The surface this nanobody covers is a stretch of β-strand, the helix beside it and the short tail that follows the helix. It belongs to the RCK C-terminal domain of the putative transport protein YidE from Escherichia coli O8. All structures and binding outcomes described here are computed predictions, and none comes from an assay.

Target sequence: DTSLSTKGTDLRVERVVVTNENVLGKRIRDLHFKERYDVVISRLNRAGVELVASGDISLQFGDILNLVGRPSAIDAVANVLGN

Starting nanobody: DVQLVESGGGLVQPGGSLRLSCAASGFTISTYTTGWFRQAPGKEREFIGGIRRGGVNPYYAVSVKGRFTISRDNSKNTLYLQMNSLRPEDTAVYYCAALNKRQLYTPSAYDYWGQGTLVTVSS

The predicted pose of the binder on its target:
Amino acid sequence: DTSLSTKGTDLRVERVVVTNENVLGKRIRDLHFKERYDVVISRLNRAGVELVASGDISLQFGDILNLVGRPSAIDAVANVLGN
Amino acid sequence: DVQLVESGGGLVQPGGSLRLSCAASGFTISTYTTGWFRQAPGKEREFIGGIRRGGVNPYYAVSVKGRFTISRDNSKNTLYLQMNSLRPEDTAVYYCAALNKRQLYTPSAYDYWGQGTLVTVSS
Repeated sequence: DTSLSTKGTDLRVERVVVTNENVLGKRIRDLHFKERYDVVISRLNRAGVELVASGDISLQFGDILNLVGRPSAIDAVANVLGN
Repeated sequence: DVQLVESGGGLVQPGGSLRLSCAASGFTISTYTTGWFRQAPGKEREFIGGIRRGGVNPYYAVSVKGRFTISRDNSKNTLYLQMNSLRPEDTAVYYCAALNKRQLYTPSAYDYWGQGTLVTVSS
């Protein structure tokens, strides 16, 4: 899903590692990052393999996510994903 | 005691380069989010770039991307900012900052700040 809200926008792309036990095993769609933060996961790297970040994929420790969104939103999602 | 000390500021002509250093003590720099910010007269502190705790990739403000490079030397516990192709609008006091959380961009989230080093870009 590429339909980010980009109004006048300082849009960033960051790679962020999943380390928070509270999100492990949850599917990407169930985290609601788009709805809550206007942040999209565009790619997922798992054990060196780049995957399309489908909503059906459940997060594992060490997954590296490409996050796309505004700076403050990426900061918020980074805190959700890890400590 | 956590301490950050910036150095390397000075007067430089447009198109020139400077390398700023931020020596950290009281903590291991690689285990904290670390970043560079700047403040021009009459303006708020502006994120320049930084590295989140637990990460290795630096991220940059759009205004400096391609001109500035951040690196760390873990053996010297020091963060660097290499500034190339400097412009008069880069004139500011430059600060390094550190945080034991994953926020990167937000100045108010940072717990530790250096006293700053002045960079003046003028002919």

Numbering runs sequentially along each chain, not by an antibody scheme. Target residues are always identified as such, and all others belong to the binder. At the start, Arg52 in the CDR2 loop forms salt bridges with target Glu14 on the strand and target Asp75 on the helix, while CDR3 lies mostly along the helix. Each mutant is made from, and compared with, the working design, meaning the best so far.

What does R52I/R53T/Q103N do across the two loops?

Result: The calculation disfavors it, and the start stays. Isoleucine cannot make the salt bridges of Arg52, and asparagine shortens the side chain with which Gln103 hydrogen-bonds to target Asn79. The original Arg53 only grazes target Asn83. The mutant cannot be placed reliably, and no single edit can be blamed.

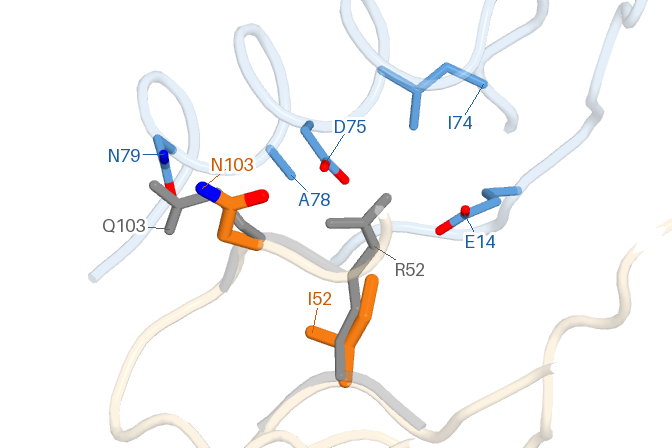
R52I and Q103N overlaid on the earlier pose near target Glu14, Asp75 and Asn79, with old side chains gray, new ones orange and target residues blue. Each close-up shows one of several predicted models, with close polar atoms joined by dashes; only those that persist from model to model count as bonds in the text.

How does R102N fare in CDR3?

Result: It is predicted to be harmless, but brings no gain and is not kept. Arg102 hydrogen-bonds to target Thr19 and the target Val17 backbone. The shorter Asn102 bonds to the backbone of target Ala78 instead, which may offset the loss.

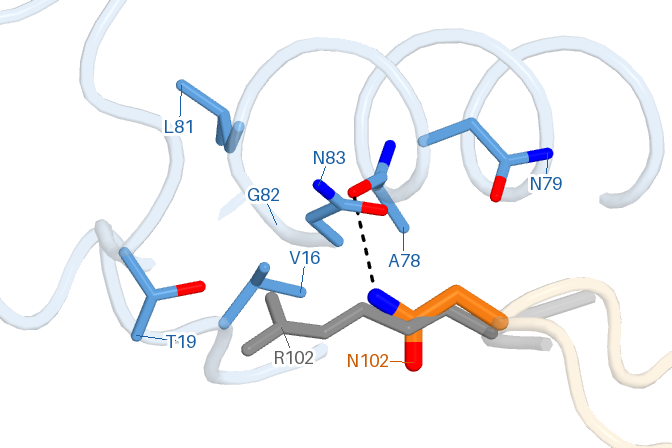
R102N beside target Thr19, Ala78 and Gly82.

What follows from Y59R in CDR2?

Result: Predicted affinity increases greatly, and this becomes the working design. Like the tyrosine, Arg59 rests against target Glu14, but its hydrogen bond goes to the target backbone at Val13 instead of Arg15. Framework Tyr60 loses its bond to target Arg12, while Gly54 and Val56 gain backbone-to-backbone bonds with target Val17 and Arg15. This pairing of CDR2 with the strand probably explains much of the gain.

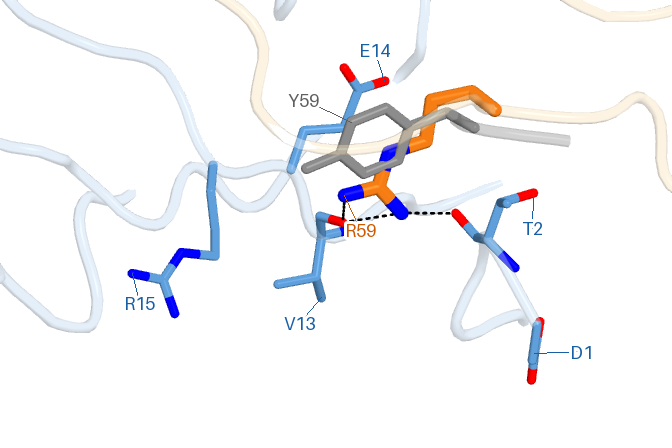
Y59R beside target Val13, Glu14 and Arg15.

With Arg59 in place, what does R102N do?

Result: It comes out far behind in the prediction and is dropped. Asn102 still contacts target Ala78 and Asn79, but lacks the arginine's bonds to target Val17 and Thr19, and CDR2 unpairs from the strand. In this setting the long arginine may brace that pairing, which the start does not have to lose.

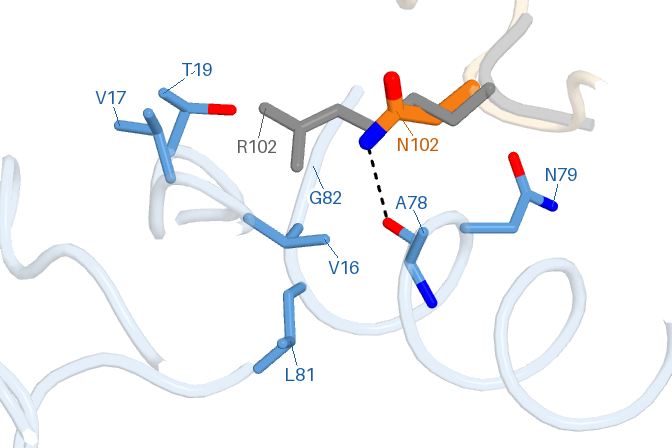
R102N beside target Val17, Thr19, Ala78 and Asn79.

How does G54A/Y105F/T106Y compare?

Result: It is computed to be highly unfavorable and is set aside. Alanine adds a methyl where Gly54 pairs with target Val17, phenylalanine lacks the hydroxyl that Tyr105 offers target Glu14, and Tyr106 adds bulk near target Asp75. No dependable complex emerges, and any of the three could be responsible.

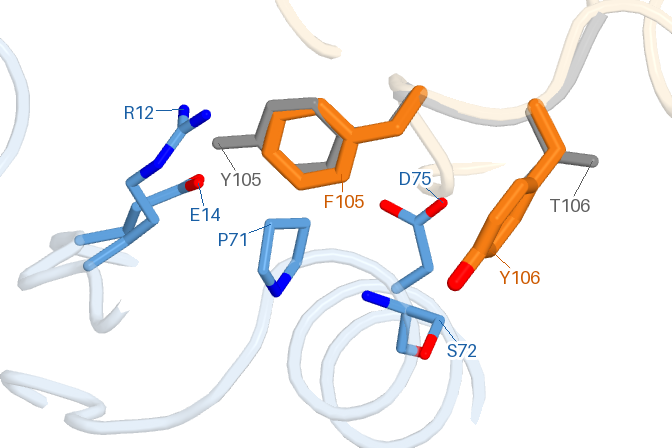
Y105F and T106Y overlaid on the earlier pose near target Glu14, Pro71 and Asp75.

What about T106D alone, in CDR3?

Result: Predicted affinity decreases sharply, so Thr106 stays. The threonine only brushes target Asp75, and the mutant has no trustworthy placement. So slight a contact does not explain the loss.

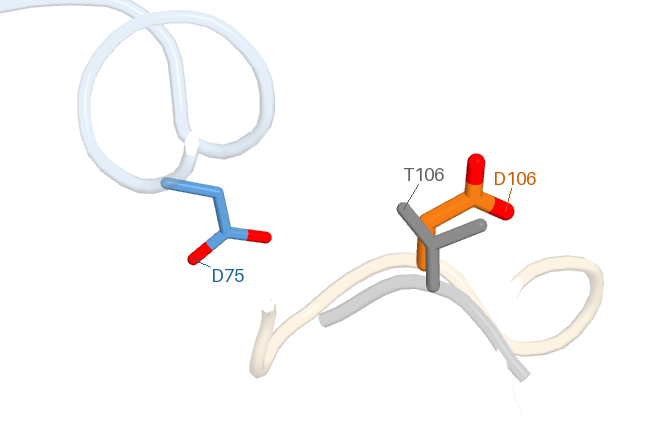
T106D beside target Asp75.

What happens when G54N gives this CDR2 position a side chain?

Result: The calculation strongly disfavors it, and Gly54 stays. The backbone bond to target Val17 disappears, and Asn102's counterpart on this loop, the new Asn54, finds no lasting partner. Val56 also leaves target Arg15 and Arg52 leaves target Ala78, although Tyr60 regains target Arg12. Possibly the amide has no room while Arg102 occupies the space by target Val17.

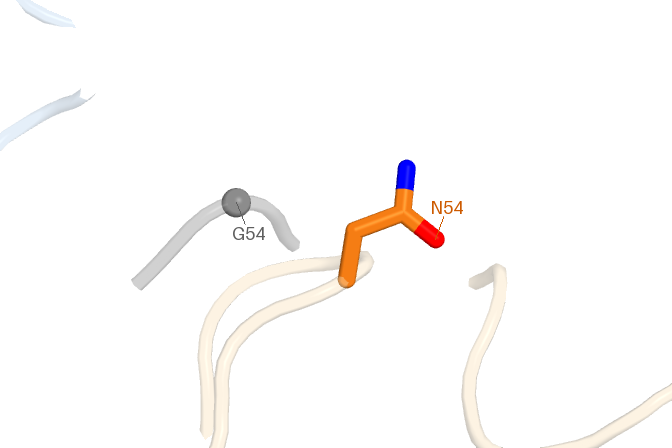
G54N with the old binder overlaid on the new pose and no target residue near enough to draw.

Where does R59Y/R102G/Y105G land?

Result: It comes out far behind in the prediction and is discarded. The glycines remove the Arg102 side chain, which spans strand and helix, and the Tyr105 ring, which lies against target Glu14 and Pro71. They may also loosen CDR3. With position 59 reverting too, and the binding mode uncertain, the effects cannot be separated.

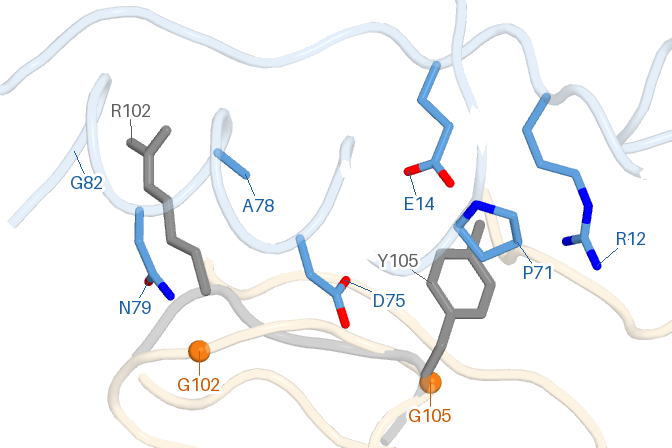
R102G and Y105G overlaid on the earlier pose near target Glu14, Pro71, Asp75 and Ala78.

What is the effect of R53G in CDR2?

Result: It is predicted to be harmful and is not kept. Arg53 makes only glancing contact with target Asn83, and glycine makes nothing steady. Arg59 gains a salt bridge to target Glu14, yet Gly54 and Val56 lose their strand pairing, suggesting that Arg53 helps shape the loop.

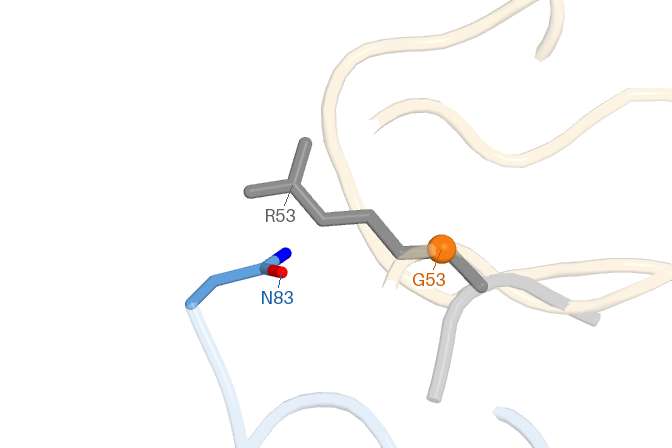
R53G beside target Asn83.

How does V56A fare in the same loop?

Result: Predicted affinity decreases greatly, and Val56 stays. Valine lies against target Arg15 and bonds to its backbone, whereas alanine holds no stable contact. The bond from Gly54 to target Val17 goes too, as does that from Gln103 to target Asn79, despite new polar contacts with target Glu14 and Asp75. Valine's branched side chain suits extended backbones and may support the pairing.

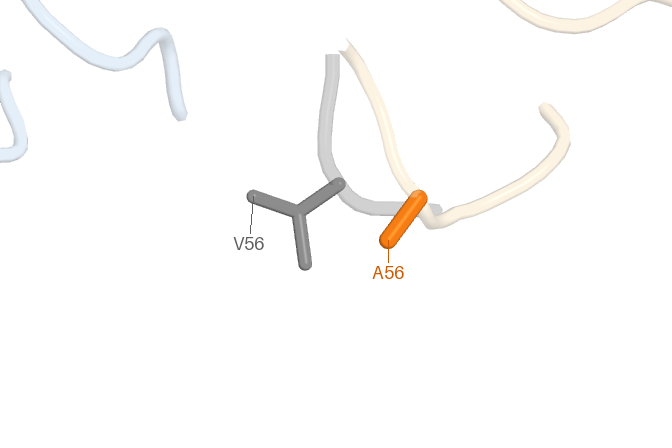
V56A with the old binder overlaid on the new pose and no target residue within drawing range.

What does an aromatic ring, introduced by R102Y, do?

Result: It is computed to be unfavorable, and Arg102 remains. The ring lies across target Ala78, Asn79, Gly82 and Asn83, but makes none of the arginine's side-chain hydrogen bonds, and CDR2 again unpairs. Covering this patch seems a poor substitute for bonding to its backbone.

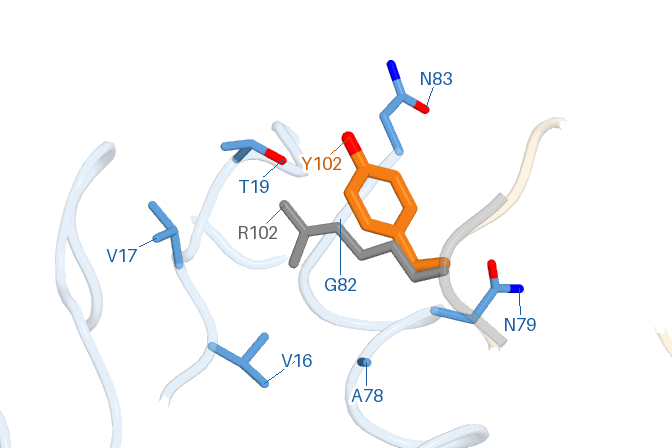
R102Y beside target Val17, Thr19, Ala78 and Gly82.

What comes of G54N/R59Y/R102N?

Result: The calculation strongly favors it, and it becomes the working design. Asn54 keeps the pairing with target Val17 and takes over the former bonds of Arg102 to the target backbone at Val17 and Ala78. Asn102 bonds to target Asn79 and the backbone of target Gly82 and Asn83. Tyr59 bonds to the target Arg15 backbone, while Val56 loses its own bond there but gains contact with target Ile64. Arg52 settles against target Ile74 and Asp75.

Each asparagine alone is computed to be very unfavorable in the Arg59 design, so the edits appear to cooperate, perhaps because shortening residue 102 makes room for Asn54. This mutant also differs from the first, neutral R102N mutant only by G54N, which points to Asn54 as the source of the gain once Tyr59 and Asn102 are present.

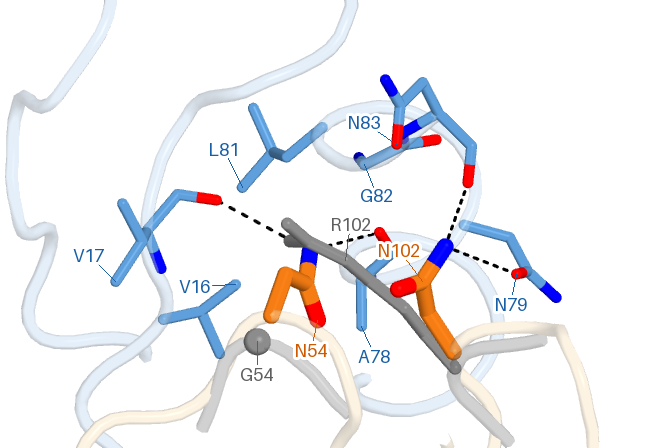
R102N and G54N beside target Val17, Ala78, Asn79, Gly82 and Asn83.

How does this design respond to R53L?

Result: The edit is predicted to be very harmful and is dropped. Both side chains merely skim target Asn83, but with leucine the neighboring Asn54 loses its bonds to target Val17, and Arg52 leaves target Ile74. As with glycine here, the cost seems to come through loop shape.

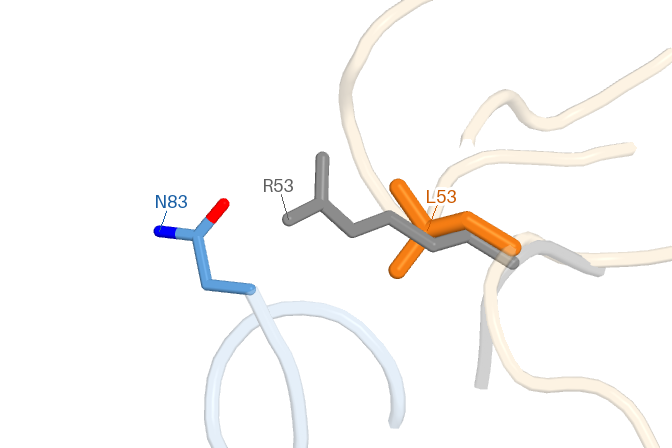
R53L beside target Asn83.

What does L104H do in CDR3?

Result: It comes out far behind in the prediction, so Leu104 stays. The leucine bonds to target Asp75 through its backbone, which histidine could in principle also do. The mutant cannot be placed with confidence, and the contacts leave the loss unexplained.

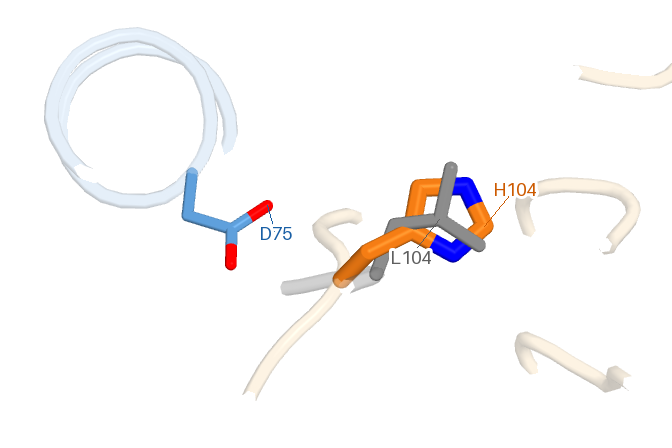
L104H overlaid on the earlier pose near target Asp75.

What does T106D do in the present working design?

Result: Predicted affinity increases, and the edit is carried forward. Aspartate, like threonine, only brushes target Asp75, so the contacts do not account for the gain. The same edit is strongly disfavored in the Arg59 design, and a simple rule about neighboring negative charges cannot cover both outcomes.

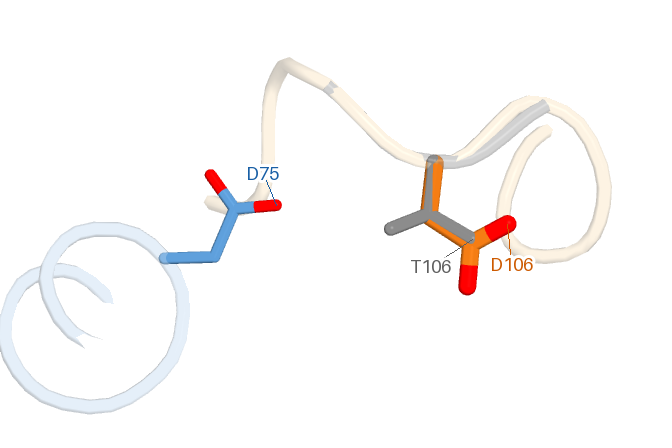
T106D next to target Asp75.

How does V56T/N102Y/Q103V compare?

Result: It is computed to be highly unfavorable and is not kept. Threonine puts a hydroxyl where Val56 meets target Ile64, and the other edits remove the amides that hydrogen-bond to target Asn79. Each is a plausible cost, but they come together and yield no reliable complex.

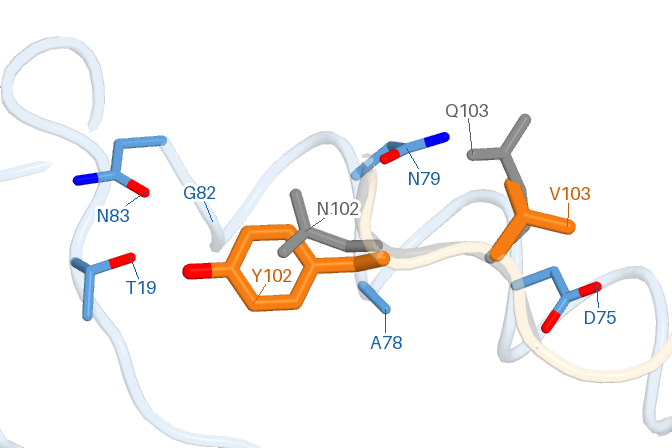
N102Y and Q103V overlaid on the earlier pose near target Asp75, Ala78, Asn79 and Asn83.

With Asp106 present, how does L104H fare?

Result: The calculation again strongly disfavors it, and Leu104 remains. The leucine's backbone bonds to target Asp75, while the histidine mutant has no well-defined placement. The repeat suggests that leucine supports the shape of CDR3.

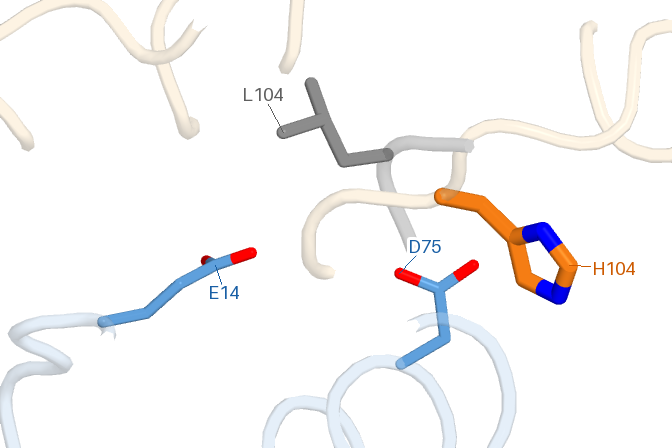
L104H overlaid on the earlier pose near target Glu14 and Asp75.

What follows from K101T in CDR3?

Result: Predicted affinity decreases steeply, and Lys101 stays. Either residue only grazes target Asn79. With threonine, however, Asn54 leaves target Gly82, Asn102 loses its bond to target Asn83, and Gln103 no longer rests against target Asn79. Lysine may help position these residues.

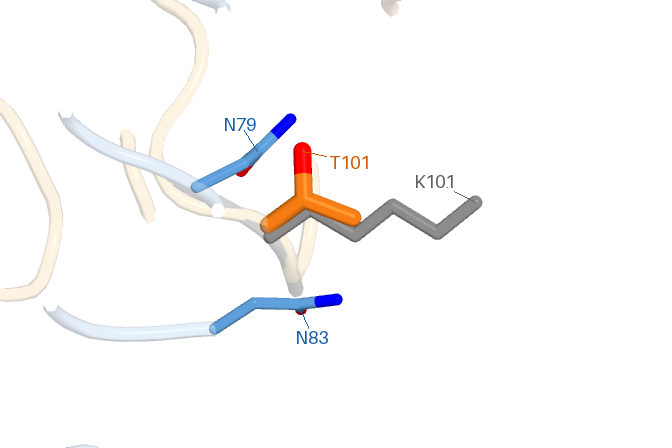
K101T beside target Asn79 and Asn83.

What is the effect of N54V/N57Q/Q103N?

Result: It comes out behind in the prediction and is set aside. Val54 keeps the backbone pairing and touches target Val16, but cannot make the amide's hydrogen bonds. Residue 57 stays at the fringe of target Arg15. Asn103 still bonds to target Asn79 but lacks glutamine's close fit against the helix, and Asn102 loses contact with target Gly82 and Asn83. The cost cannot be assigned to one edit.

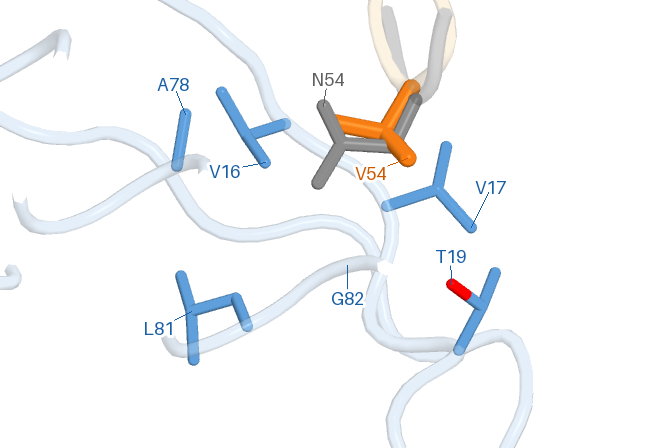
N54V beside target Val16, Val17, Ala78 and Gly82.

The best design overall carries G54N/R102N/T106D relative to the start. It comes out far ahead of the start in the prediction, with a confidently modelled interface.

Final nanobody: DVQLVESGGGLVQPGGSLRLSCAASGFTISTYTTGWFRQAPGKEREFIGGIRRNGVNPYYAVSVKGRFTISRDNSKNTLYLQMNSLRPEDTAVYYCAALNKNQLYDPSAYDYWGQGTLVTVSS

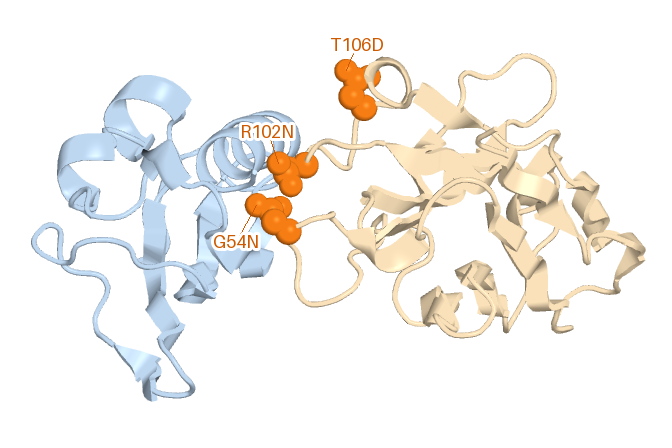
The whole final complex, with the target pale blue, the binder pale orange and side chains that differ from the start as orange spheres.

On this target, the predictions favor a binder that holds strand and helix together. The acidic pair, target Glu14 and Asp75, is met by the positive charge of Arg52 and by Tyr105, with its ring and hydroxyl. Exposed target backbone at Val17, Ala78 and Asn83 is best served by short amides at both 54 and 102, alongside Tyr59 on the strand. The longer amide of Gln103 suits target Asn79, and the branched, nonpolar Val56 fits against target Arg15 and Ile64.

The predictions also favor keeping Arg53, Lys101 and Leu104, although their side chains make little direct contact; Arg53 does hydrogen-bond to target Asn83 in the final model. They disfavor a ring at 102, a smaller residue at 56 and edits that pull CDR2 away from target Val17. Asn54, Asn102 and Asp106 are favored only in suitable company, so avoid transferring any of them singly on the assumption that its predicted benefit will follow.